Designing a minibinder against the ribosome assembly RNA-binding protein YhbY from Eubacteriales

Target, YhbY: MITTKQRAYLRGLGNALDPVAQIGKEGLTENALTGINLLLEARELVKIKVLKNCDEDTKTLANEIAARLGADIVQVIGYICILYKKSTRKDFKHIQLP

Starting minibinder: DEEEEEEEDFEPIFTLGDMFFASKYLIEKIEALRGEESEEARRERKRFIRFLKRIIKKLRKAKLSKEDKKELKELEKMLKEIENQ

Structure prediction before any mutation:
Amino acid sequence: MITTKQRAYLRGLGNALDPVAQIGKEGLTENALTGINLLLEARELVKIKVLKNCDEDTKTLANEIAARLGADIVQVIGYICILYKKSTRKDFKHIQLP
Amino acid sequence: DEEEEEEEDFEPIFTLGDMFFASKYLIEKIEALRGEESEEARRERKRFIRFLKRIIKKLRKAKLSKEDKKELKELEKMLKEIENQ
Repeated sequence: MITTKQRAYLRGLGNALDPVAQIGKEGLTENALTGINLLLEARELVKIKVLKNCDEDTKTLANEIAARLGADIVQVIGYICILYKKSTRKDFKHIQLP
Repeated sequence: DEEEEEEEDFEPIFTLGDMFFASKYLIEKIEALRGEESEEARRERKRFIRFLKRIIKKLRKAKLSKEDKKELKELEKMLKEIENQ
């Protein structure tokens, strides 16, 4: 679990990101979970947009994703959530957390 | 049952590098689940195979370097072997 200082650092990095995935009317499917995990393994820090046609609350979805994938919630604002997970890739240049 | 892939509204944005990484990652997970008898493990393995097939389909449509085309051919061979298990 990341610290408050680490979360603030990641929030600063995440602000510059474009969303790399979106969740719509089908909600958080098993395919969506698989895809989000792959993005986290590839990038460690990802921004996800929850479309307005999704019936689930964005914070509720973010908590579910984090719990299912072992990720940390960096930020939830409006329809945007930013997630972090240290990659298991070998020879990966990890984000340096304070 | 028809082997028809359902399109979902979940569309991740993968770079080419992400796609090759994801393909190898999925192959490892698929092999780790080989022979597992629980219904959950079998569903999960099927889901990973479906996701792998989708990524390979996207790679076939992409503009690839000569080296990347070789890597795609290897991934296609691995998928074929997985489907024959």

All structures and binding outcomes here are computed predictions, and none was measured in an assay.

Round 1 made Asp9Leu/Ile13Gly, in the binder's first helix and the loop after it, and was strongly disfavored by the calculation. Asp9 had sat near the target's like-charged Glu26, whereas Leu9 lay against target Ala32 and Gly35. Ile13 had packed on target Val20 and shared a backbone hydrogen bond with it. Glycine lost both and bonded to target Arg43, and the binder shifted, perhaps for want of that anchor. The starting design remained the template.

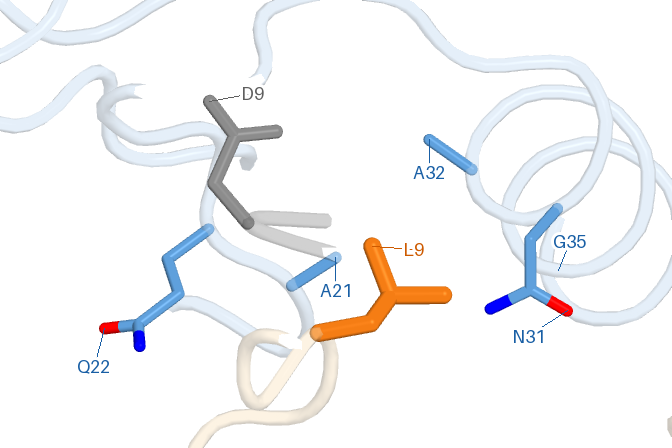
Asp9Leu near target Gln22, Ala32 and Gly35, with the old binder laid onto the new pose, the old side chain gray, the new one orange and target residues blue. Each close-up shows one of several predicted models, with close polar atoms joined by dashes; a bond that most other predictions lack is treated as absent in the text.

Round 2 tried Glu8Arg/Ile13Ser/Phe14Arg, which was predicted to impair binding severely. In the first helix, Arg8 gave up the glutamate's hydrogen bonds to target Thr29 and Asn31. In the loop, Ser13 kept the backbone bond to target Val20 but not the packing, and Arg14 left target Leu38 and Leu39, where Phe14 had rested. Polar side chains probably suited these greasy surfaces poorly.

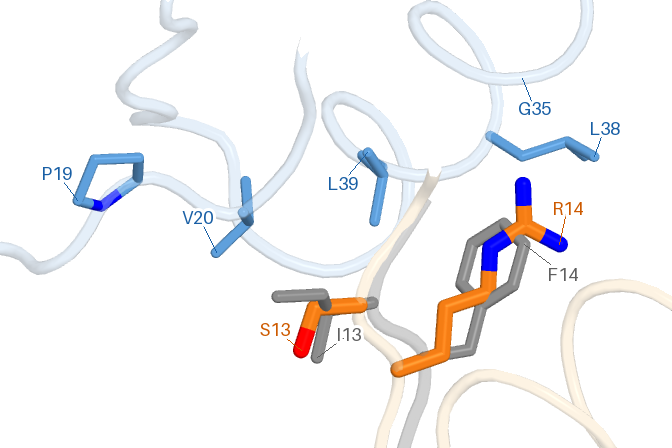
Ile13Ser and Phe14Arg with target Val20, Leu38 and Leu39.

In round 3, Phe14Met alone was predicted to improve binding. Methionine touched the same target residues, Leu38 and Leu39, so the contacts did not explain the gain, though a flexible hydrophobic chain may have fitted more easily than a rigid ring. This variant became the template.

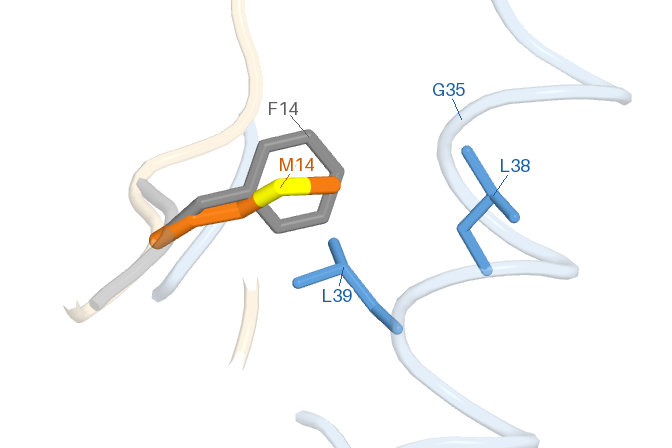
Phe14Met beside target Leu38 and Leu39.

Round 4, Thr15Gln/Leu26Phe, was predicted to diminish binding greatly. Gln15 in the loop formed a hydrogen bond to target Arg43, which threonine had only grazed. In the second helix, Phe26 kept the leucine's contact with target Leu38 and added Thr34, but binder Phe51 lost Leu38. The larger ring may have crowded its neighbor.

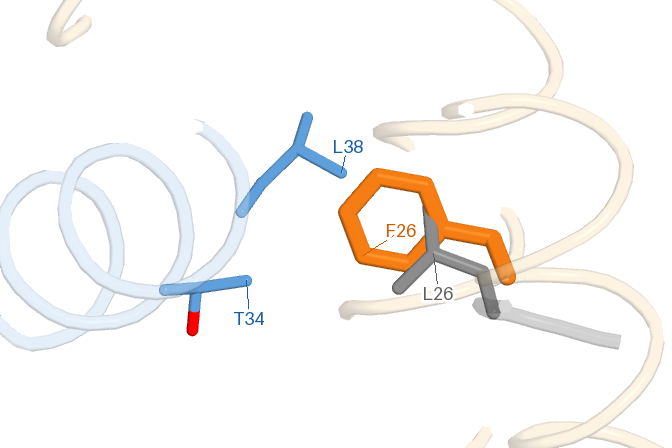
Leu26Phe with target Thr34 and Leu38.

The calculation heavily disfavored Glu8Asn/Asp9Asn/Ala22Lys in round 5. No reliable pose emerged, so the new contacts were unknown. In the template, Glu8 had touched target Thr29, Asp9 had brushed Asn31, and Ala22 in the second helix had packed on Leu38. A long, charged lysine at that small hydrophobic contact was a plausible cause.

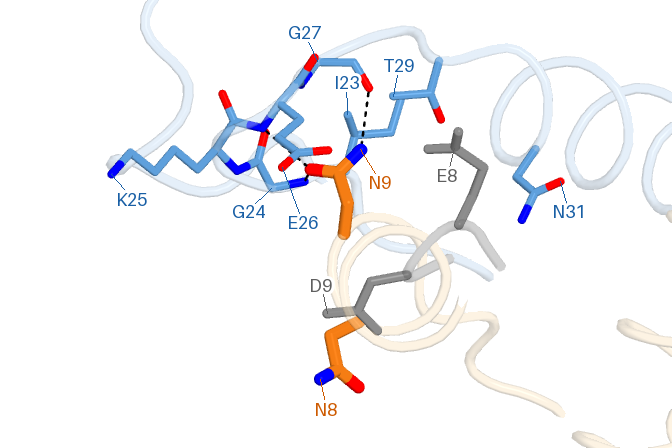
Asp9Asn and Glu8Asn near target Glu26, Thr29 and Asn31.

Round 6 combined Ile13Val/Leu26Glu/Phe51Tyr and was predicted to impair binding sharply. Each residue kept its partners on the target: Val13 had Val20, Glu26 had Leu38, and Tyr51, in the third helix, had Asn31, Thr34, Gly35 and Leu38. The contacts thus offered no explanation, although burying a carboxylate or hydroxyl against the target's leucine could have been costly.

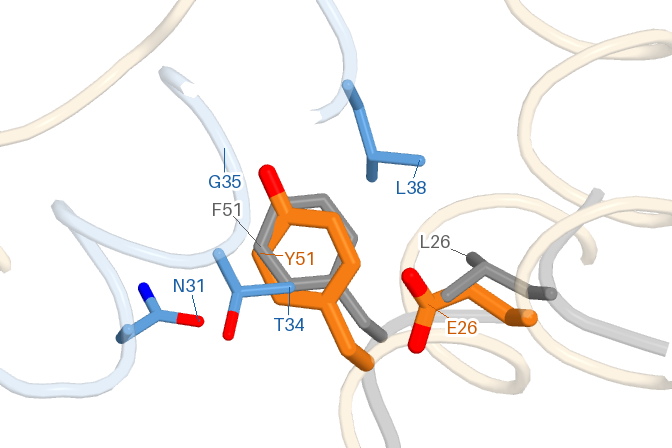
Phe51Tyr and Leu26Glu with target Asn31, Thr34, Gly35 and Leu38.

With Asp9Asn/Met14Val/Asp18Gln in round 7, predicted binding diminished steeply. The binder could not be placed with confidence. The mutations shortened the side chain that had covered target Leu38 and Leu39 and removed the charge from Asp18, in the second helix, which had formed a salt bridge with target Arg43. Either could have mattered, as could Asn9, which also appeared in round 5.

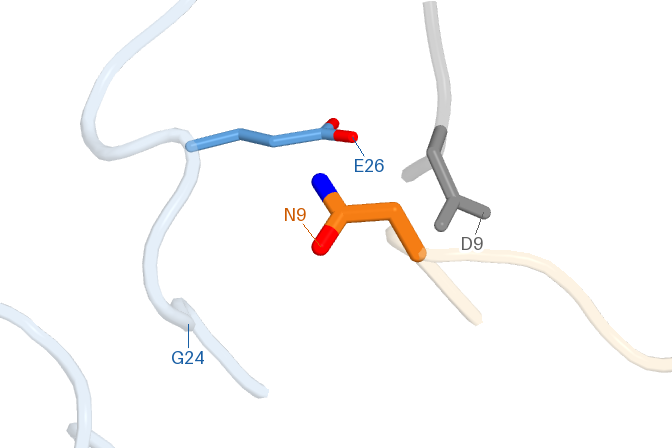
Asp9Asn near target Gly24 and Glu26, with the variant laid onto the earlier design's pose.

Round 8 introduced Ile13Met/Tyr25Thr and was strongly disfavored by the calculation. Met13 preserved the contacts with target Val20. Tyr25, in the second helix, had spanned target Leu38 and Glu41 and hydrogen-bonded to Asn37, but threonine reached only Leu38. Binder Met14 also slipped off Leu38, suggesting that the target helix was less well covered.

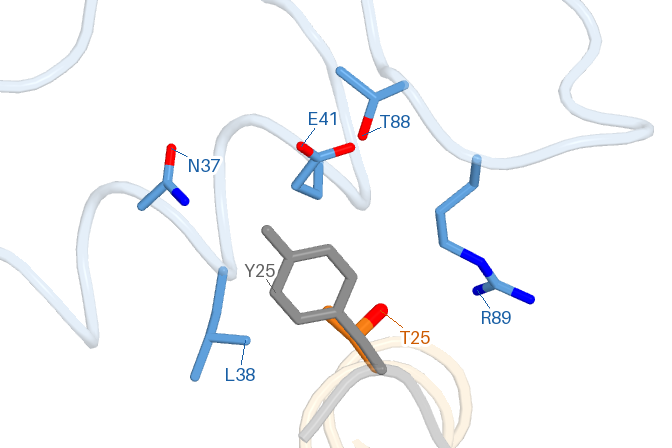
Tyr25Thr with target Asn37, Leu38 and Glu41.

Phe10Leu/Phe48Trp/Phe51Val, in round 9, was predicted to impair binding substantially. Phe10 in the loop had nestled between the target's strand residue Ala21 and its helix at Asn31, Ala32, Gly35 and Ile36, while Leu10 touched only Gln22. In the third helix, Trp48 nearly lost target Thr34, and Val51 retained only that residue. The pose moved, probably because the smaller side chains no longer filled the space around target Gly35.

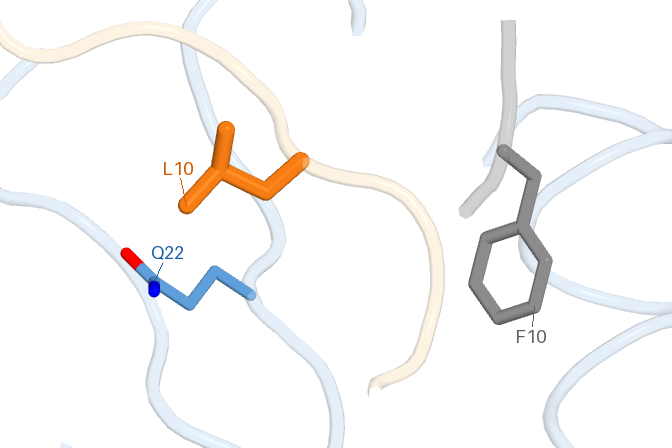
Phe10Leu beside target Gln22, with the old binder laid onto the new pose.

Round 10 paired Asp9Leu/Ala22Val and was predicted to boost binding. Leu9 made no lasting contact, while Val22 packed on target Leu38 as alanine had. Binder Asp18 settled against target Ala42 and Arg43, and binder Arg47 against Thr34, although Met14 left Leu38 and Tyr25 lost its bond to Asn37. Fuller packing by valine or removal of an acid near target Glu26 may have helped. Both mutations entered the template, which suggested that Leu9 had not been the main problem in round 1.

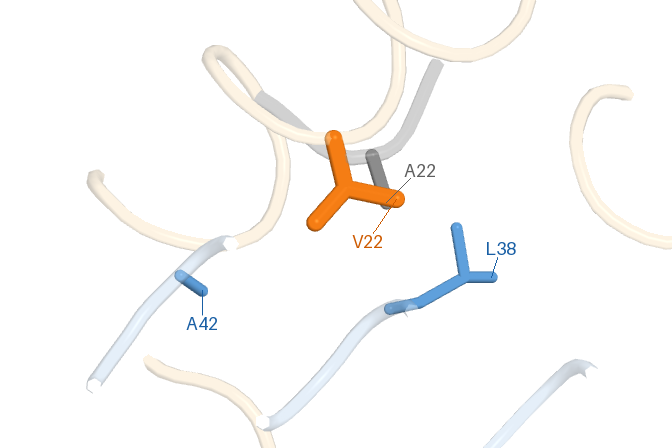
Ala22Val with target Leu38 and Ala42.

Round 11 tested Asp18Val/Tyr25Asn, and the calculation disfavored it by a wide margin. The pose was too uncertain to read. Valine could not replace the aspartate's salt bridge to target Arg43, and asparagine was probably too small to cover target Leu38 and Glu41 as tyrosine had.

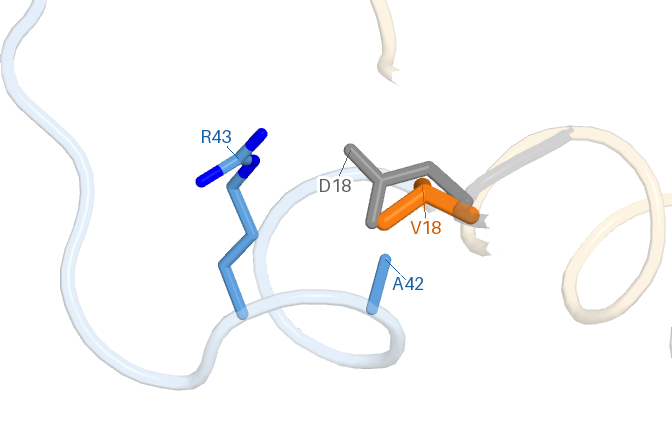
Asp18Val near target Ala42 and Arg43, with the variant laid onto the earlier design's pose.

In round 12, Phe21Gly/Arg47Tyr was predicted to diminish binding drastically. Phe21, in the second helix, had lain across target Glu41, Ala42 and Arg89; glycine gave up nearly all of this and may also have loosened the helix. Tyr47, in the third helix, kept target Asn31 and Thr34 but lost Glu30, whose charge had complemented arginine. Binder Phe51 also came away from target Asn31 and Thr34.

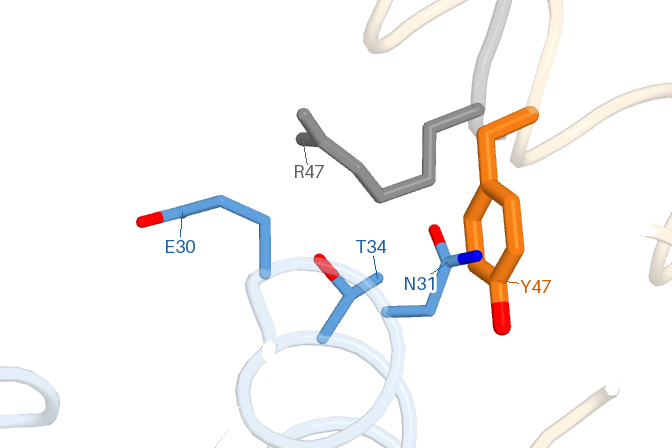
Arg47Tyr with target Glu30, Asn31 and Thr34.

Round 13, Glu2Lys/Glu7Ala/Phe21Tyr, was favored by the calculation. Tyr21 kept the ring's packing and added a hydrogen bond to target Glu41, while binder Asp18 gained a salt bridge to target Arg89. In the first helix, Lys2 stayed clear of the target and Ala7 merely brushed target Asn31. The new hydroxyl was the most visible explanation, but removing acids could also have contributed. All three mutations joined the template.

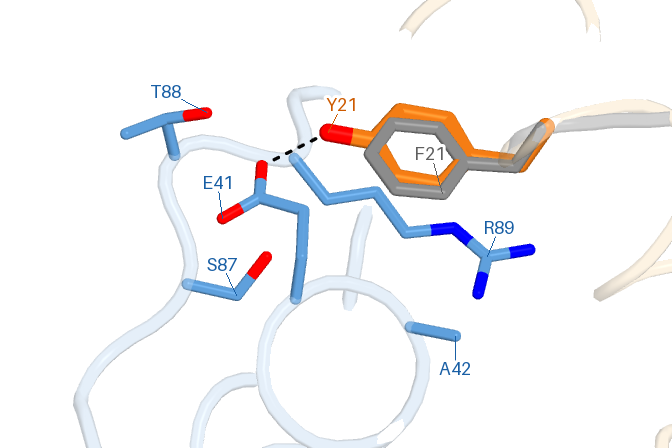
Phe21Tyr with target Glu41, Ala42 and Arg89.

Ile13Gly/Tyr21Phe was predicted in round 14 to impair binding badly. Phe21 lost the hydrogen bond to target Glu41, and Gly13 lost both packing and backbone pairing with target Val20. As in round 1, the binder shifted and its Phe10 left target Ala21 and Ala32. The recurrence suggested that Ile13 helped hold the loop in place.

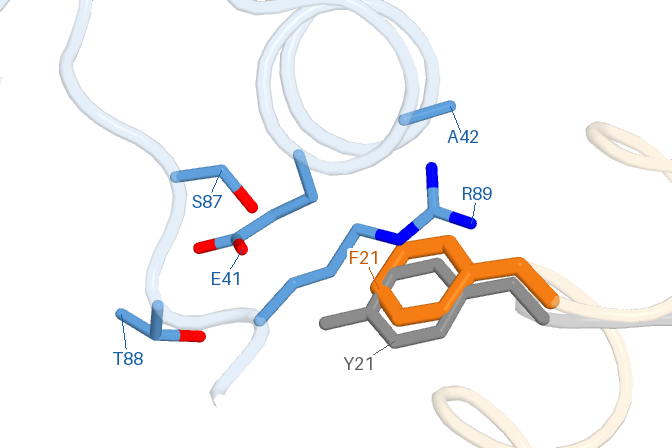
Tyr21Phe beside target Glu41, Ala42 and Arg89.

Round 15 made the single mutation Tyr25Lys, which the calculation strongly disfavored. Lysine hardly reached target Leu38 and made no contact with Glu41, despite their opposite charges. The pose changed, and binder Asp18 lost target Ala42 and Arg89. Consistent with the threonine and asparagine variants, position 25 appeared to need the ring's broad surface.

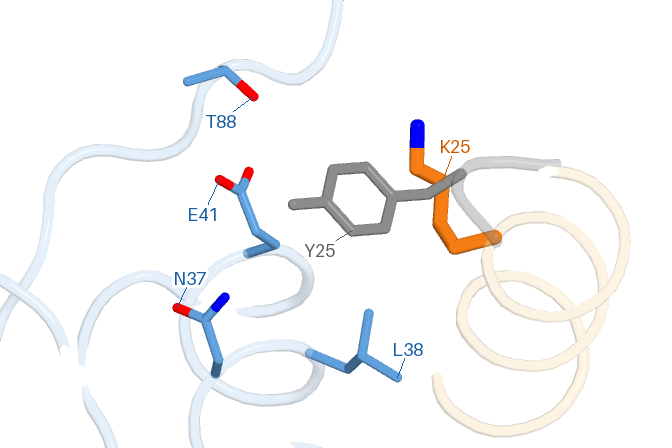
Tyr25Lys with target Leu38 and Glu41.

Glu5Arg/Glu6Ala left predicted binding essentially unchanged in round 16. Both sat in the first helix, where position 5 had no stable partner before or after, and Ala6 only skimmed target Asn31, much as glutamate had. The template was retained.

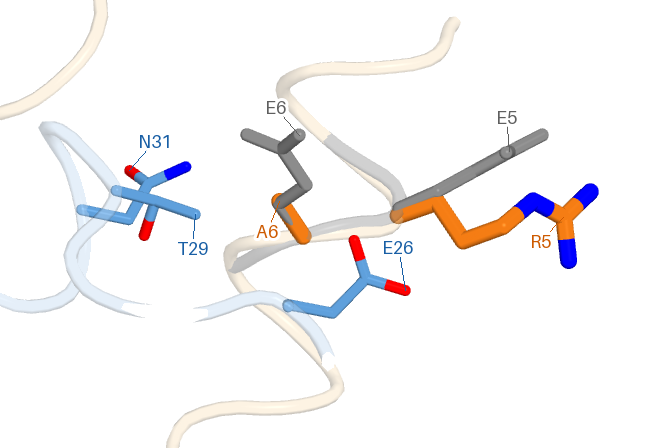
Glu6Ala and Glu5Arg near target Glu26, Thr29 and Asn31.

Round 17 made Glu6Ala/Glu40Lys/Ile55Val and was predicted to diminish binding. None of the new residues held a contact with the target, but binder Leu9 lost target Glu26 and binder Arg47 lost target Asn31. Since Ala6 had been tolerated in round 16, the third-helix mutations may have acted indirectly through the binder's fold.

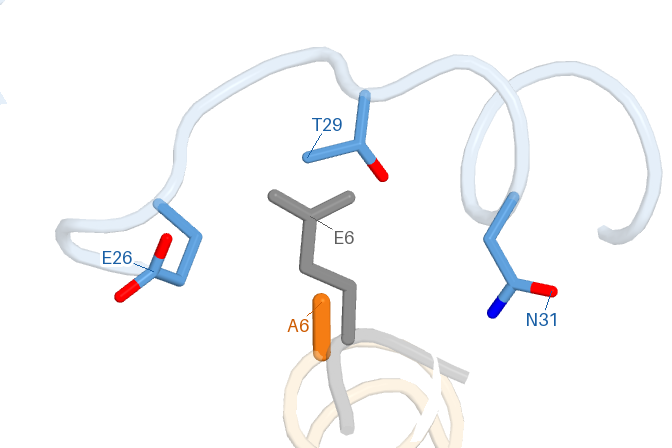
Glu6Ala near target Glu26, Thr29 and Asn31.

The best design was the round 13 template, carrying Glu2Lys/Glu7Ala/Asp9Leu/Phe14Met/Phe21Tyr/Ala22Val. Its interface was modelled with confidence, and it was predicted to bind far better than the start.

Final minibinder: DKEEEEAELFEPIMTLGDMFYVSKYLIEKIEALRGEESEEARRERKRFIRFLKRIIKKLRKAKLSKEDKKELKELEKMLKEIENQ

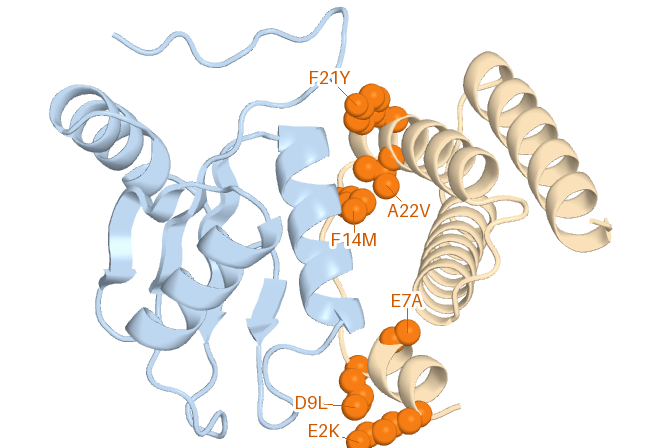
The whole final complex, with the target pale blue, the binder pale orange and side chains that differ from the start as orange spheres.

Overall, the predictions favored hydrophobic cover of the target helix from Asn31 to Ala42. Binder Phe10 and Phe51 supplied rings around target Gly35, with Phe48 on Thr34. Binder Val22, Tyr25 and Leu26 surrounded target Leu38, Met14 covered Leu39, and Ile13 tied the loop to Val20. At the edge, the favored design set binder Asp18 against target Arg43 and Arg89, Tyr21 against Glu41, and Arg47 beside Glu30.

The calculation disfavored variants that put glycine at binder position 13 or 21, shrank Phe10 and Phe51, neutralized Asp18, enlarged Leu26, or placed charges around target Leu38. Most of these mutations came in combinations, so their individual costs remained uncertain. The firmest predicted preferences, each from a single mutation, were methionine over phenylalanine at position 14 and tyrosine over lysine at position 25.